Designing an antibody Fv against a DUF2922 domain-containing protein

The chemical problem at this site is to cover a largely greasy surface while satisfying the polar groups around and within it. The target, a DUF2922 domain-containing protein from Bacilli bacterium, offers a helix face, the edge of a strand and a loop, with charged side chains at the margins. Every structure and outcome described here is a model's prediction, and none is an experimental result.

The target sequence, which may be one domain of the protein: METIKLQLVFETANGGTYSLYVDNPISAIAEAQTEIMDFANAITDNGVITTKNGKLVALKGVNIISRTVTPVEME

The starting Fv: VH: QVQLVESGGGLVKPGGSLRLSCAASGFTFSDAYMSWVRQAPGKGLEWVGRIKDKANGYTTDYAAPVKGRFTFSRDDSKNTLYLQMSSLKTEDTALYYCTTFSIQVDSDGGEYAYWGQGTLVTVSS VL: DIQMTQSPSSLSASVGDRVTITCRASQSISFFLNWYQQKPGKAPKFLIYAASNLGGGVPSRFRGSGSGTDFTLTISSLQPEDFATYYCQQFFKAPWTFGQGTKVEIK

Backbone model:
Amino acid sequence: METIKLQLVFETANGGTYSLYVDNPISAIAEAQTEIMDFANAITDNGVITTKNGKLVALKGVNIISRTVTPVEME
Amino acid sequence: QVQLVESGGGLVKPGGSLRLSCAASGFTFSDAYMSWVRQAPGKGLEWVGRIKDKANGYTTDYAAPVKGRFTFSRDDSKNTLYLQMSSLKTEDTALYYCTTFSIQVDSDGGEYAYWGQGTLVTVSS
Amino acid sequence: DIQMTQSPSSLSASVGDRVTITCRASQSISFFLNWYQQKPGKAPKFLIYAASNLGGGVPSRFRGSGSGTDFTLTISSLQPEDFATYYCQQFFKAPWTFGQGTKVEIK
């Protein structure tokens, strides 16, 4: 079974990173790029998430994470 | 252990004033945006407003029903959030919660939004 | 203001049932949605942030999904401790509005 997540990687104010995940991203990732940037900017501008290393200050990266589980047949 | 403890609620007549306090501990209060949320008896949750941290000038946003009547302030040296209420109306009757506006997370992925137990404000003739 | 509408307003279910609660925003809020659980006489408990991210200590039977205007909270196998009222809340644009709540009761 395959699962897909969008990972937004943020810089934190005192060094380090924090990753925010979005499950089941829509197939139109390129068309969603502006929405992703608006979301990331709202997160950083409004200080809505605080970590042990301070607030999120900038979007560092955006990744697609996919995970597949293939059962091994045991006899 | 994070704690948020509200106080200052009570019975007040319409047109009156009341000051609520929220004592915070267990996190870096000065880095947090703080909110008040209220809940009228038997009703749903209503966001009252938010005050930002010092780095963002302690700016505030209020819900429309309370603008001009409620004022948020904070004293970061005492880890305390304040709500000054004036010109109180019967529709302001509610349990008032202090809560972190921001979701507090740590590097291992634990996510927490912290709430106090509330302080009851009753506005009645 | 962004209005949040939950459906249904109440439901009755048995232990072990799959329960689904929906939340609709009056305009797109991207992924800017939280879910809260509140038991009678208690402060709200944080469940899910940014549509789908479980809060610390929240059981895996809870799942959030959706984006834009339509969001869903699912409890895969209802437990006795899940009797509560559930609220969605948008944090896209102040004022941070809540849905009206969905009360989950045991049959």

Numbering runs sequentially along each chain rather than following an antibody scheme. Binder residues are marked VH or VL, and unmarked residues belong to the target.

At the start, CDR-H3 lies along the target loop, with VH Ile103 and VH Val105 hydrogen bonding backbone to backbone in the stretch from Val48 to Thr50. CDR-L1 faces the helix around Glu35, Phe39 and Ala42, while CDR-L2 meets the strand at Tyr21 and Asp23. Each candidate is built on the current lead, the best design so far, and compared with it.

1. With valine in place of VH Ile103, predicted affinity stays level with the starting design. Isoleucine makes main-chain hydrogen bonds to Val48 and Thr50; valine keeps the Thr50 bond and rests against Ile49, while VL Trp96 picks up contact with Val48. Valine is still branched and hydrophobic, so the losses and gains may simply cancel. The mutation is not kept.

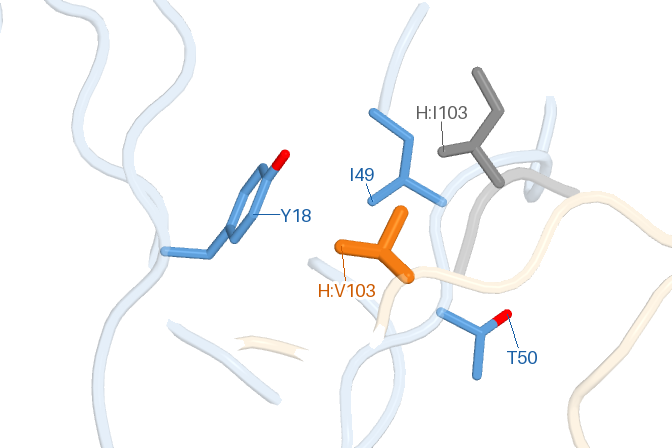
Valine in place of VH Ile103 near Tyr18, Ile49 and Thr50, with the old binder overlaid on the new pose, the old side chain gray, the new one orange and target residues blue. Only one of the repeated predictions is pictured each time, with dashes for its possible hydrogen bonds; the text counts only contacts that most of the models share.

2. Next comes glutamate in place of VH Ser102, which is predicted to bind about the same. Serine only leans on Val48, whereas glutamate also reaches Gly47, hydrogen bonds to Thr50 and forms a salt bridge with Lys55. VH Tyr33 gains contact with Lys55 and VH Gln104 with Thr50. But VH Asp53 loses its own salt bridge to that lysine, so the new ion pair probably just replaces an old one. Serine stays.

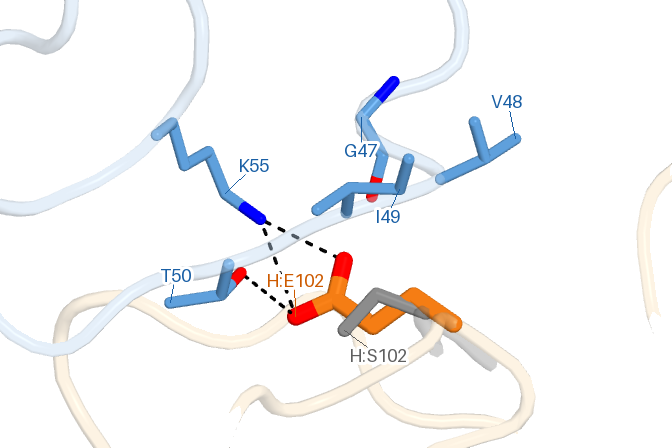
Glutamate in place of VH Ser102, with Gly47, Val48, Ile49, Thr50 and Lys55.

3. Threonine in place of VL Asn53 makes no real difference to modelled binding. The asparagine, in CDR-L2, hydrogen bonds to the backbone of Tyr21 on the target strand. The variant's pose is too uncertain to say whether the shorter threonine can stand in for it, and asparagine is retained.

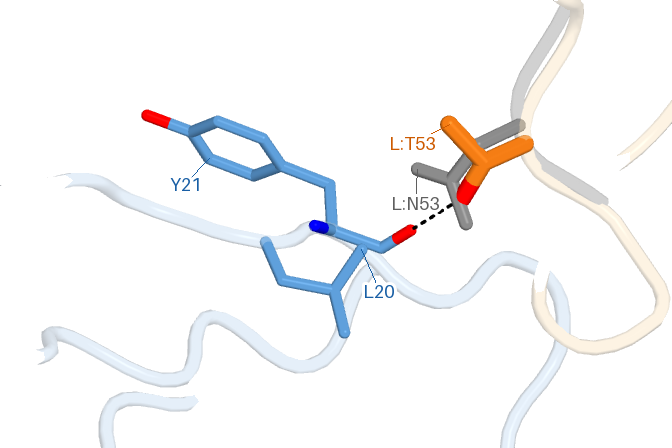
Threonine in place of VL Asn53, with Leu20 and Tyr21.

4. Against the current lead, the candidate with arginine in place of VH Tyr33 is predicted to be the weaker binder. The CDR-H1 tyrosine lies against Asn46 and Gly47, where the absence of a glycine side chain lets a flat ring come close to the backbone. A flexible, charged side chain may be a poor substitute, though the model cannot place this variant reliably enough to show why. It is dropped.

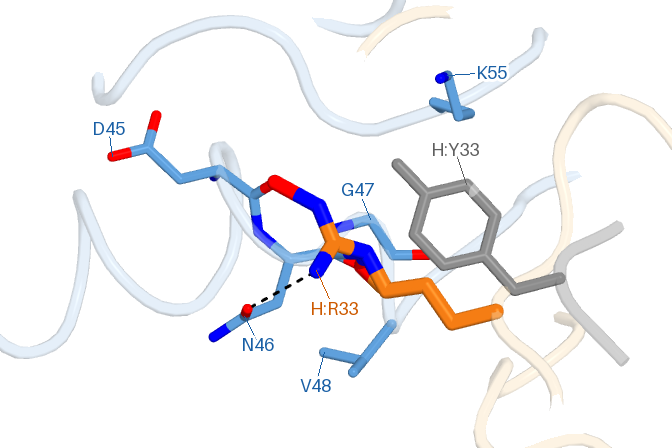
Arginine in place of VH Tyr33, with Asp45, Asn46, Gly47, Val48 and Lys55.

5. With serine in place of VH Ile103, computed affinity falls. Isoleucine's hydrogen bonds to Val48 and Thr50 use the main chain, which serine also has, yet no dependable pose emerges for this variant. Since valine is tolerated, I would infer that a hydrophobic side chain helps hold this stretch of CDR-H3 against the target loop. Isoleucine stays.

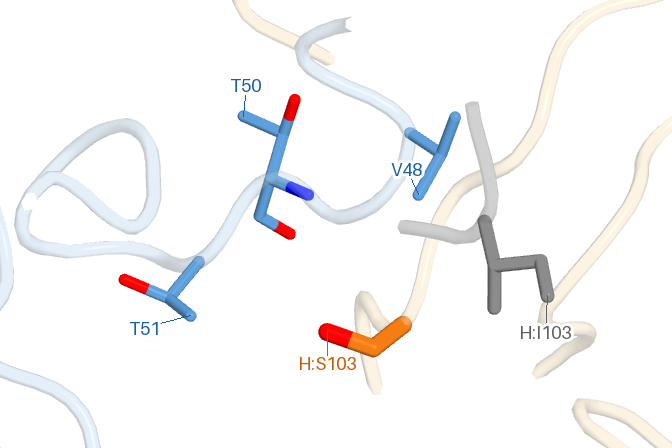
Serine in place of VH Ile103, with the variant overlaid on the earlier design's pose beside Val48, Thr50 and Thr51.

6. Arginine in place of VH Lys52 gives a candidate expected to bind about as well as the current lead. Either side chain only grazes Asp45 from CDR-H2. Swapping one positive charge for another at the fringe produces no salt bridge, and the mutation is set aside.

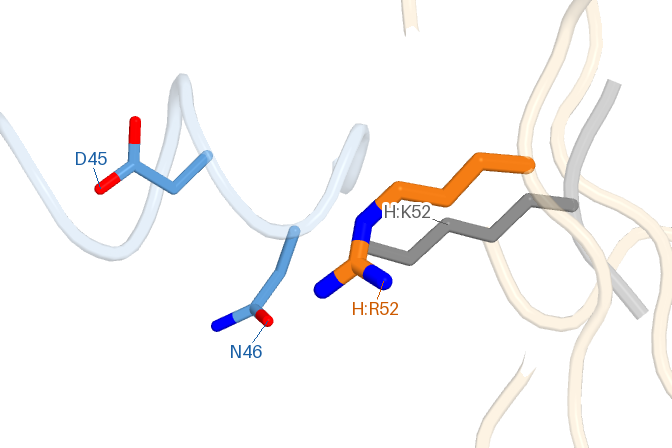
Arginine in place of VH Lys52, with Asp45 and Asn46.

7. Isoleucine in place of VL Ser30 makes predicted binding stronger. Serine touches Glu35 and hydrogen bonds to it; isoleucine gives up that bond and settles against Phe39, which VL Phe31 and VL Phe32 also contact. An exposed hydrogen bond competes with water and often earns little, so covering more of an aromatic ring is plausibly the better bargain. This candidate becomes the current lead.

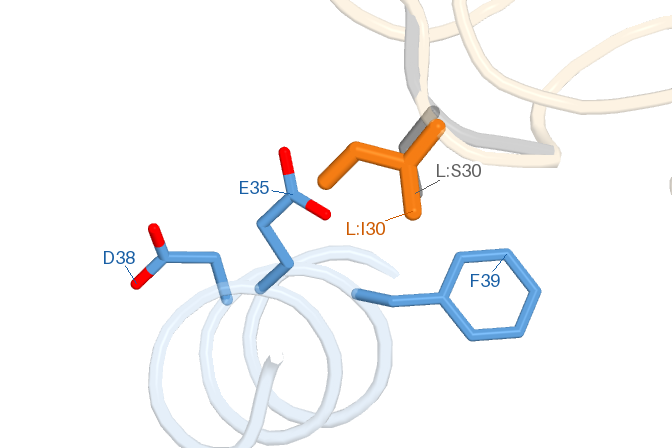
Isoleucine in place of VL Ser30, with Glu35, Asp38 and Phe39.

8. The candidate with glycine in place of VH Ser102 is probably a stronger binder than the current lead, according to the model. Serine's contact with Val48 dwindles to a graze, but the neighboring VH Phe101 now meets that valine. The salt bridge from VH Asp53 to Lys55 is lost, apparently at an affordable cost. Removing the side chain may give CDR-H3 the room or backbone freedom to bring a ring onto a hydrophobic spot. Glycine is carried forward alongside VL Ile30.

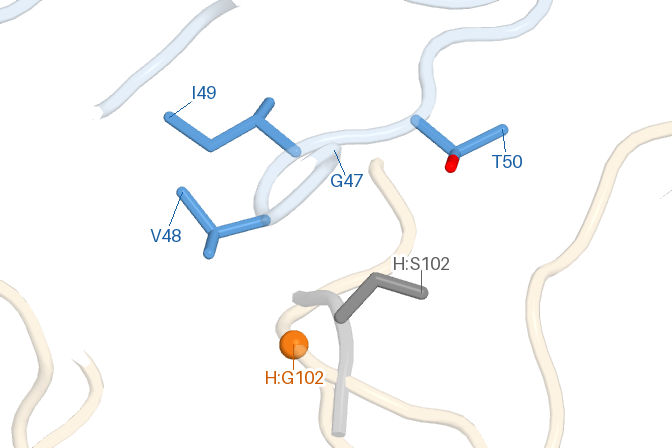
Glycine in place of VH Ser102, with Gly47, Val48, Ile49 and Thr50.

9. With glutamine in place of VH Tyr33, predicted affinity drops below that of the current lead. The tyrosine by now lies against Gly47 and Lys55. Glutamine keeps Gly47 and adds a hydrogen bond to the Asn46 backbone, but loses Lys55; farther off, VL Ile30 loses contact with Asp38 and VL Phe91 with Val48. Taken with the arginine result, this suggests that the ring helps seat the Fv in a way a flexible polar chain does not. Tyrosine stays.

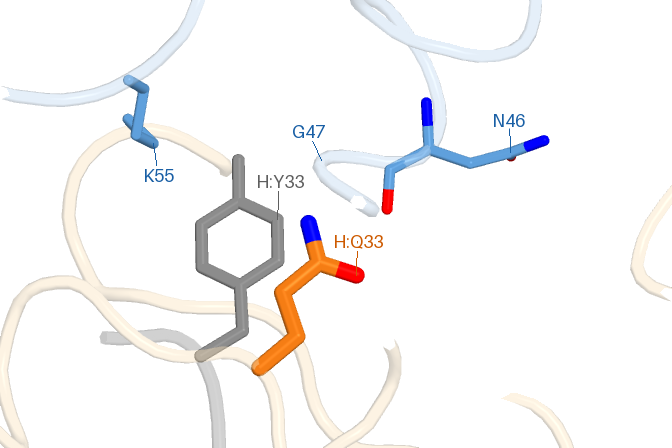
Glutamine in place of VH Tyr33, with Asn46, Gly47 and Lys55.

10. Now take asparagine in place of VL Phe92: the model has it binding about the same. This CDR-L3 phenylalanine covers Ala42 and hydrogen bonds through its backbone to Asn46. Asparagine merely brushes Asn46, and VL Ile30 slips off Glu35. The contacts do not explain why these losses cost so little. The mutation is not adopted.

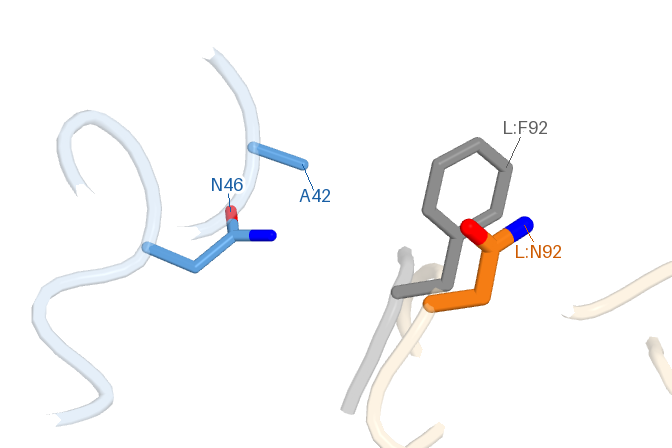
Asparagine in place of VL Phe92, with Ala42 and Asn46.

11. Histidine in place of VL Phe31 leaves computed binding essentially unchanged. Both rings sit between Val22 on the strand and Phe39 on the helix. A flat ring seems to do the job even when it is smaller and more polar, but there is no gain, so phenylalanine remains.

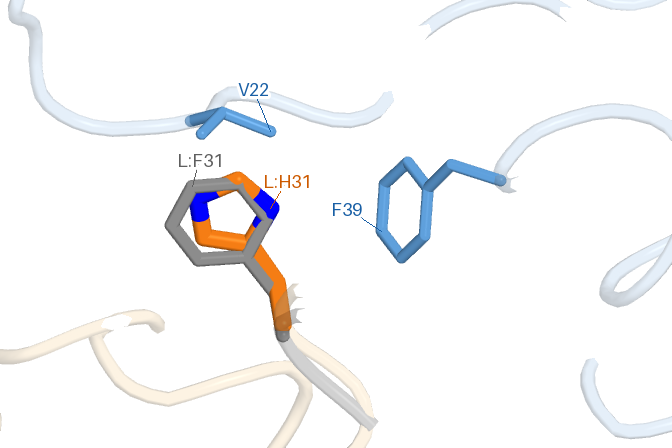
Histidine in place of VL Phe31, with Val22 and Phe39.

12. Compared with the current lead, the candidate with isoleucine in place of VL Phe91 is predicted to be an equally good binder. Phenylalanine contacts Val48 and makes a backbone hydrogen bond to Asn46; isoleucine keeps only the Val48 contact. Hydrophobic cover for that valine may be what matters most here, whether aromatic or aliphatic. The current lead is unchanged.

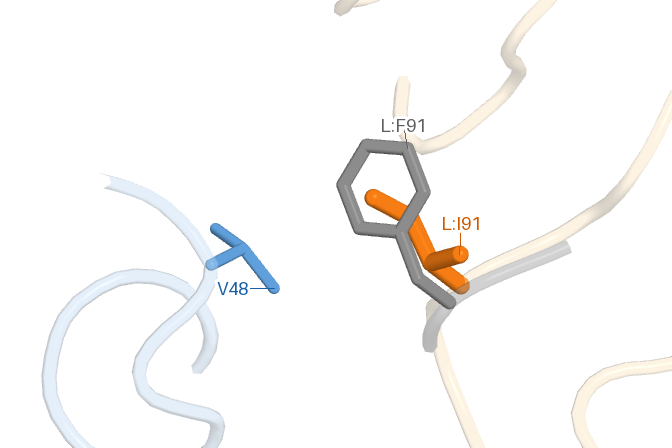
Isoleucine in place of VL Phe91, with Val48.

13. With leucine in place of VH Ile103 and threonine in place of VL Phe32 together, predicted affinity rises. Leucine does what isoleucine does in the current lead, pairing its backbone with Val48 and Thr50 and touching Ile49. The phenylalanine spans Phe39, Ala42 and Ile43, while threonine keeps only Phe39, and VL Phe91 gains contact with Ile43. The smaller residue could make room beside the helix, or leucine could fit the loop better; neither is tested alone, so the credit cannot be assigned. Both are carried forward.

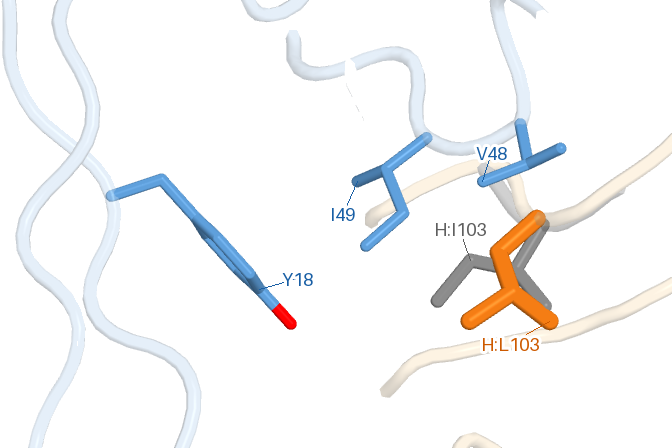
Leucine in place of VH Ile103, with Tyr18, Val48 and Ile49.

14. Tryptophan in place of VH Leu103 gives a candidate expected to bind better than the current lead. It preserves leucine's main-chain bonds to Val48 and Thr50 and its contact with Ile49, and now lies against Val48 as well. VL Tyr49 loses its hydrogen bond to Tyr18. The broad indole probably buries enough hydrophobic surface to outweigh that, consistent with valine being tolerated and serine faring worse. This becomes the current lead.

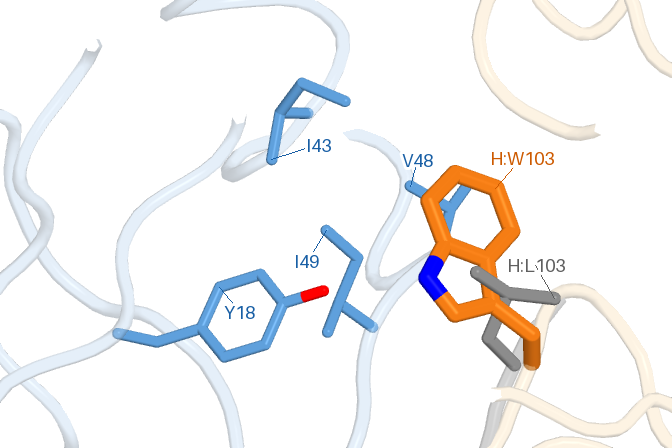
Tryptophan in place of VH Leu103, with Tyr18, Ile43, Val48 and Ile49.

15. Asparagine in place of VH Gly102 makes modelled binding weaker. Where glycine hardly reaches Val48, asparagine presses against it and hydrogen bonds to Thr50, and the VH Asp53 salt bridge to Lys55 returns. However, VH Arg50 loses its hydrogen bond to the Asn46 backbone, and VL Phe92 loses both Ala42 and its backbone bond to Asn46. A side chain here may buy local contacts at the expense of the wider fit, which would also explain why glutamate gains nothing over serine while glycine does. Glycine stays.

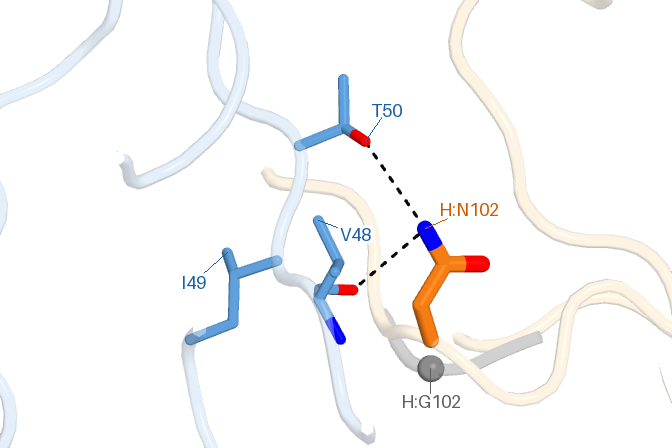
Asparagine in place of VH Gly102, with Val48, Ile49 and Thr50.

The best design overall is candidate 14, carrying VH Gly102, VH Trp103, VL Ile30 and VL Thr32. It is predicted to bind far better than the starting Fv, and its interface is modelled with confidence.

Its sequence: VH: QVQLVESGGGLVKPGGSLRLSCAASGFTFSDAYMSWVRQAPGKGLEWVGRIKDKANGYTTDYAAPVKGRFTFSRDDSKNTLYLQMSSLKTEDTALYYCTTFGWQVDSDGGEYAYWGQGTLVTVSS VL: DIQMTQSPSSLSASVGDRVTITCRASQSIIFTLNWYQQKPGKAPKFLIYAASNLGGGVPSRFRGSGSGTDFTLTISSLQPEDFATYYCQQFFKAPWTFGQGTKVEIK

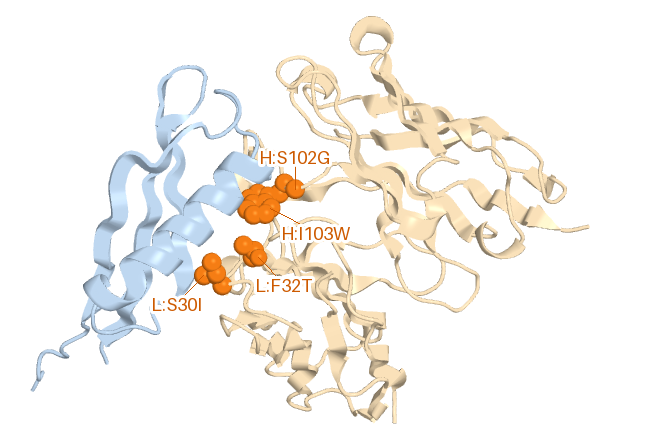
The whole final complex, with the target pale blue, the binder pale orange and side chains that differ from the start as orange spheres.

What this target appears to want is backbone pairing along its loop, backed by hydrophobic cover. The predictions favor a large hydrophobic residue at VH 103, tryptophan above all those tried, bonded to the main chain of Val48 and Thr50 and covering Val48 and Ile49. VH Val105 continues that pairing. They favor glycine at VH 102, with VH Phe101 on Val48, and the tyrosine ring at VH 33 against Gly47 and Lys55.

On the helix, the predictions favor isoleucine over serine at VL 30, against Phe39. Either ring tried at VL 31 serves, as does either hydrophobe at VL 91, while threonine at VL 32 is supported only together with the leucine mutation at VH 103. Hydrogen bonds to Asn46 from VH Arg50 and the CDR-L3 backbone, to Tyr18 from VH Glu111 and to Tyr21 from VL Asn53 round out the modelled interface.

The predictions argue against a small polar residue at VH 103, a flexible polar or charged one at VH 33, and restoring a polar side chain at VH 102. An extra hydrogen bond or salt bridge is not in itself a predicted gain here, particularly when contacts elsewhere are lost to make it.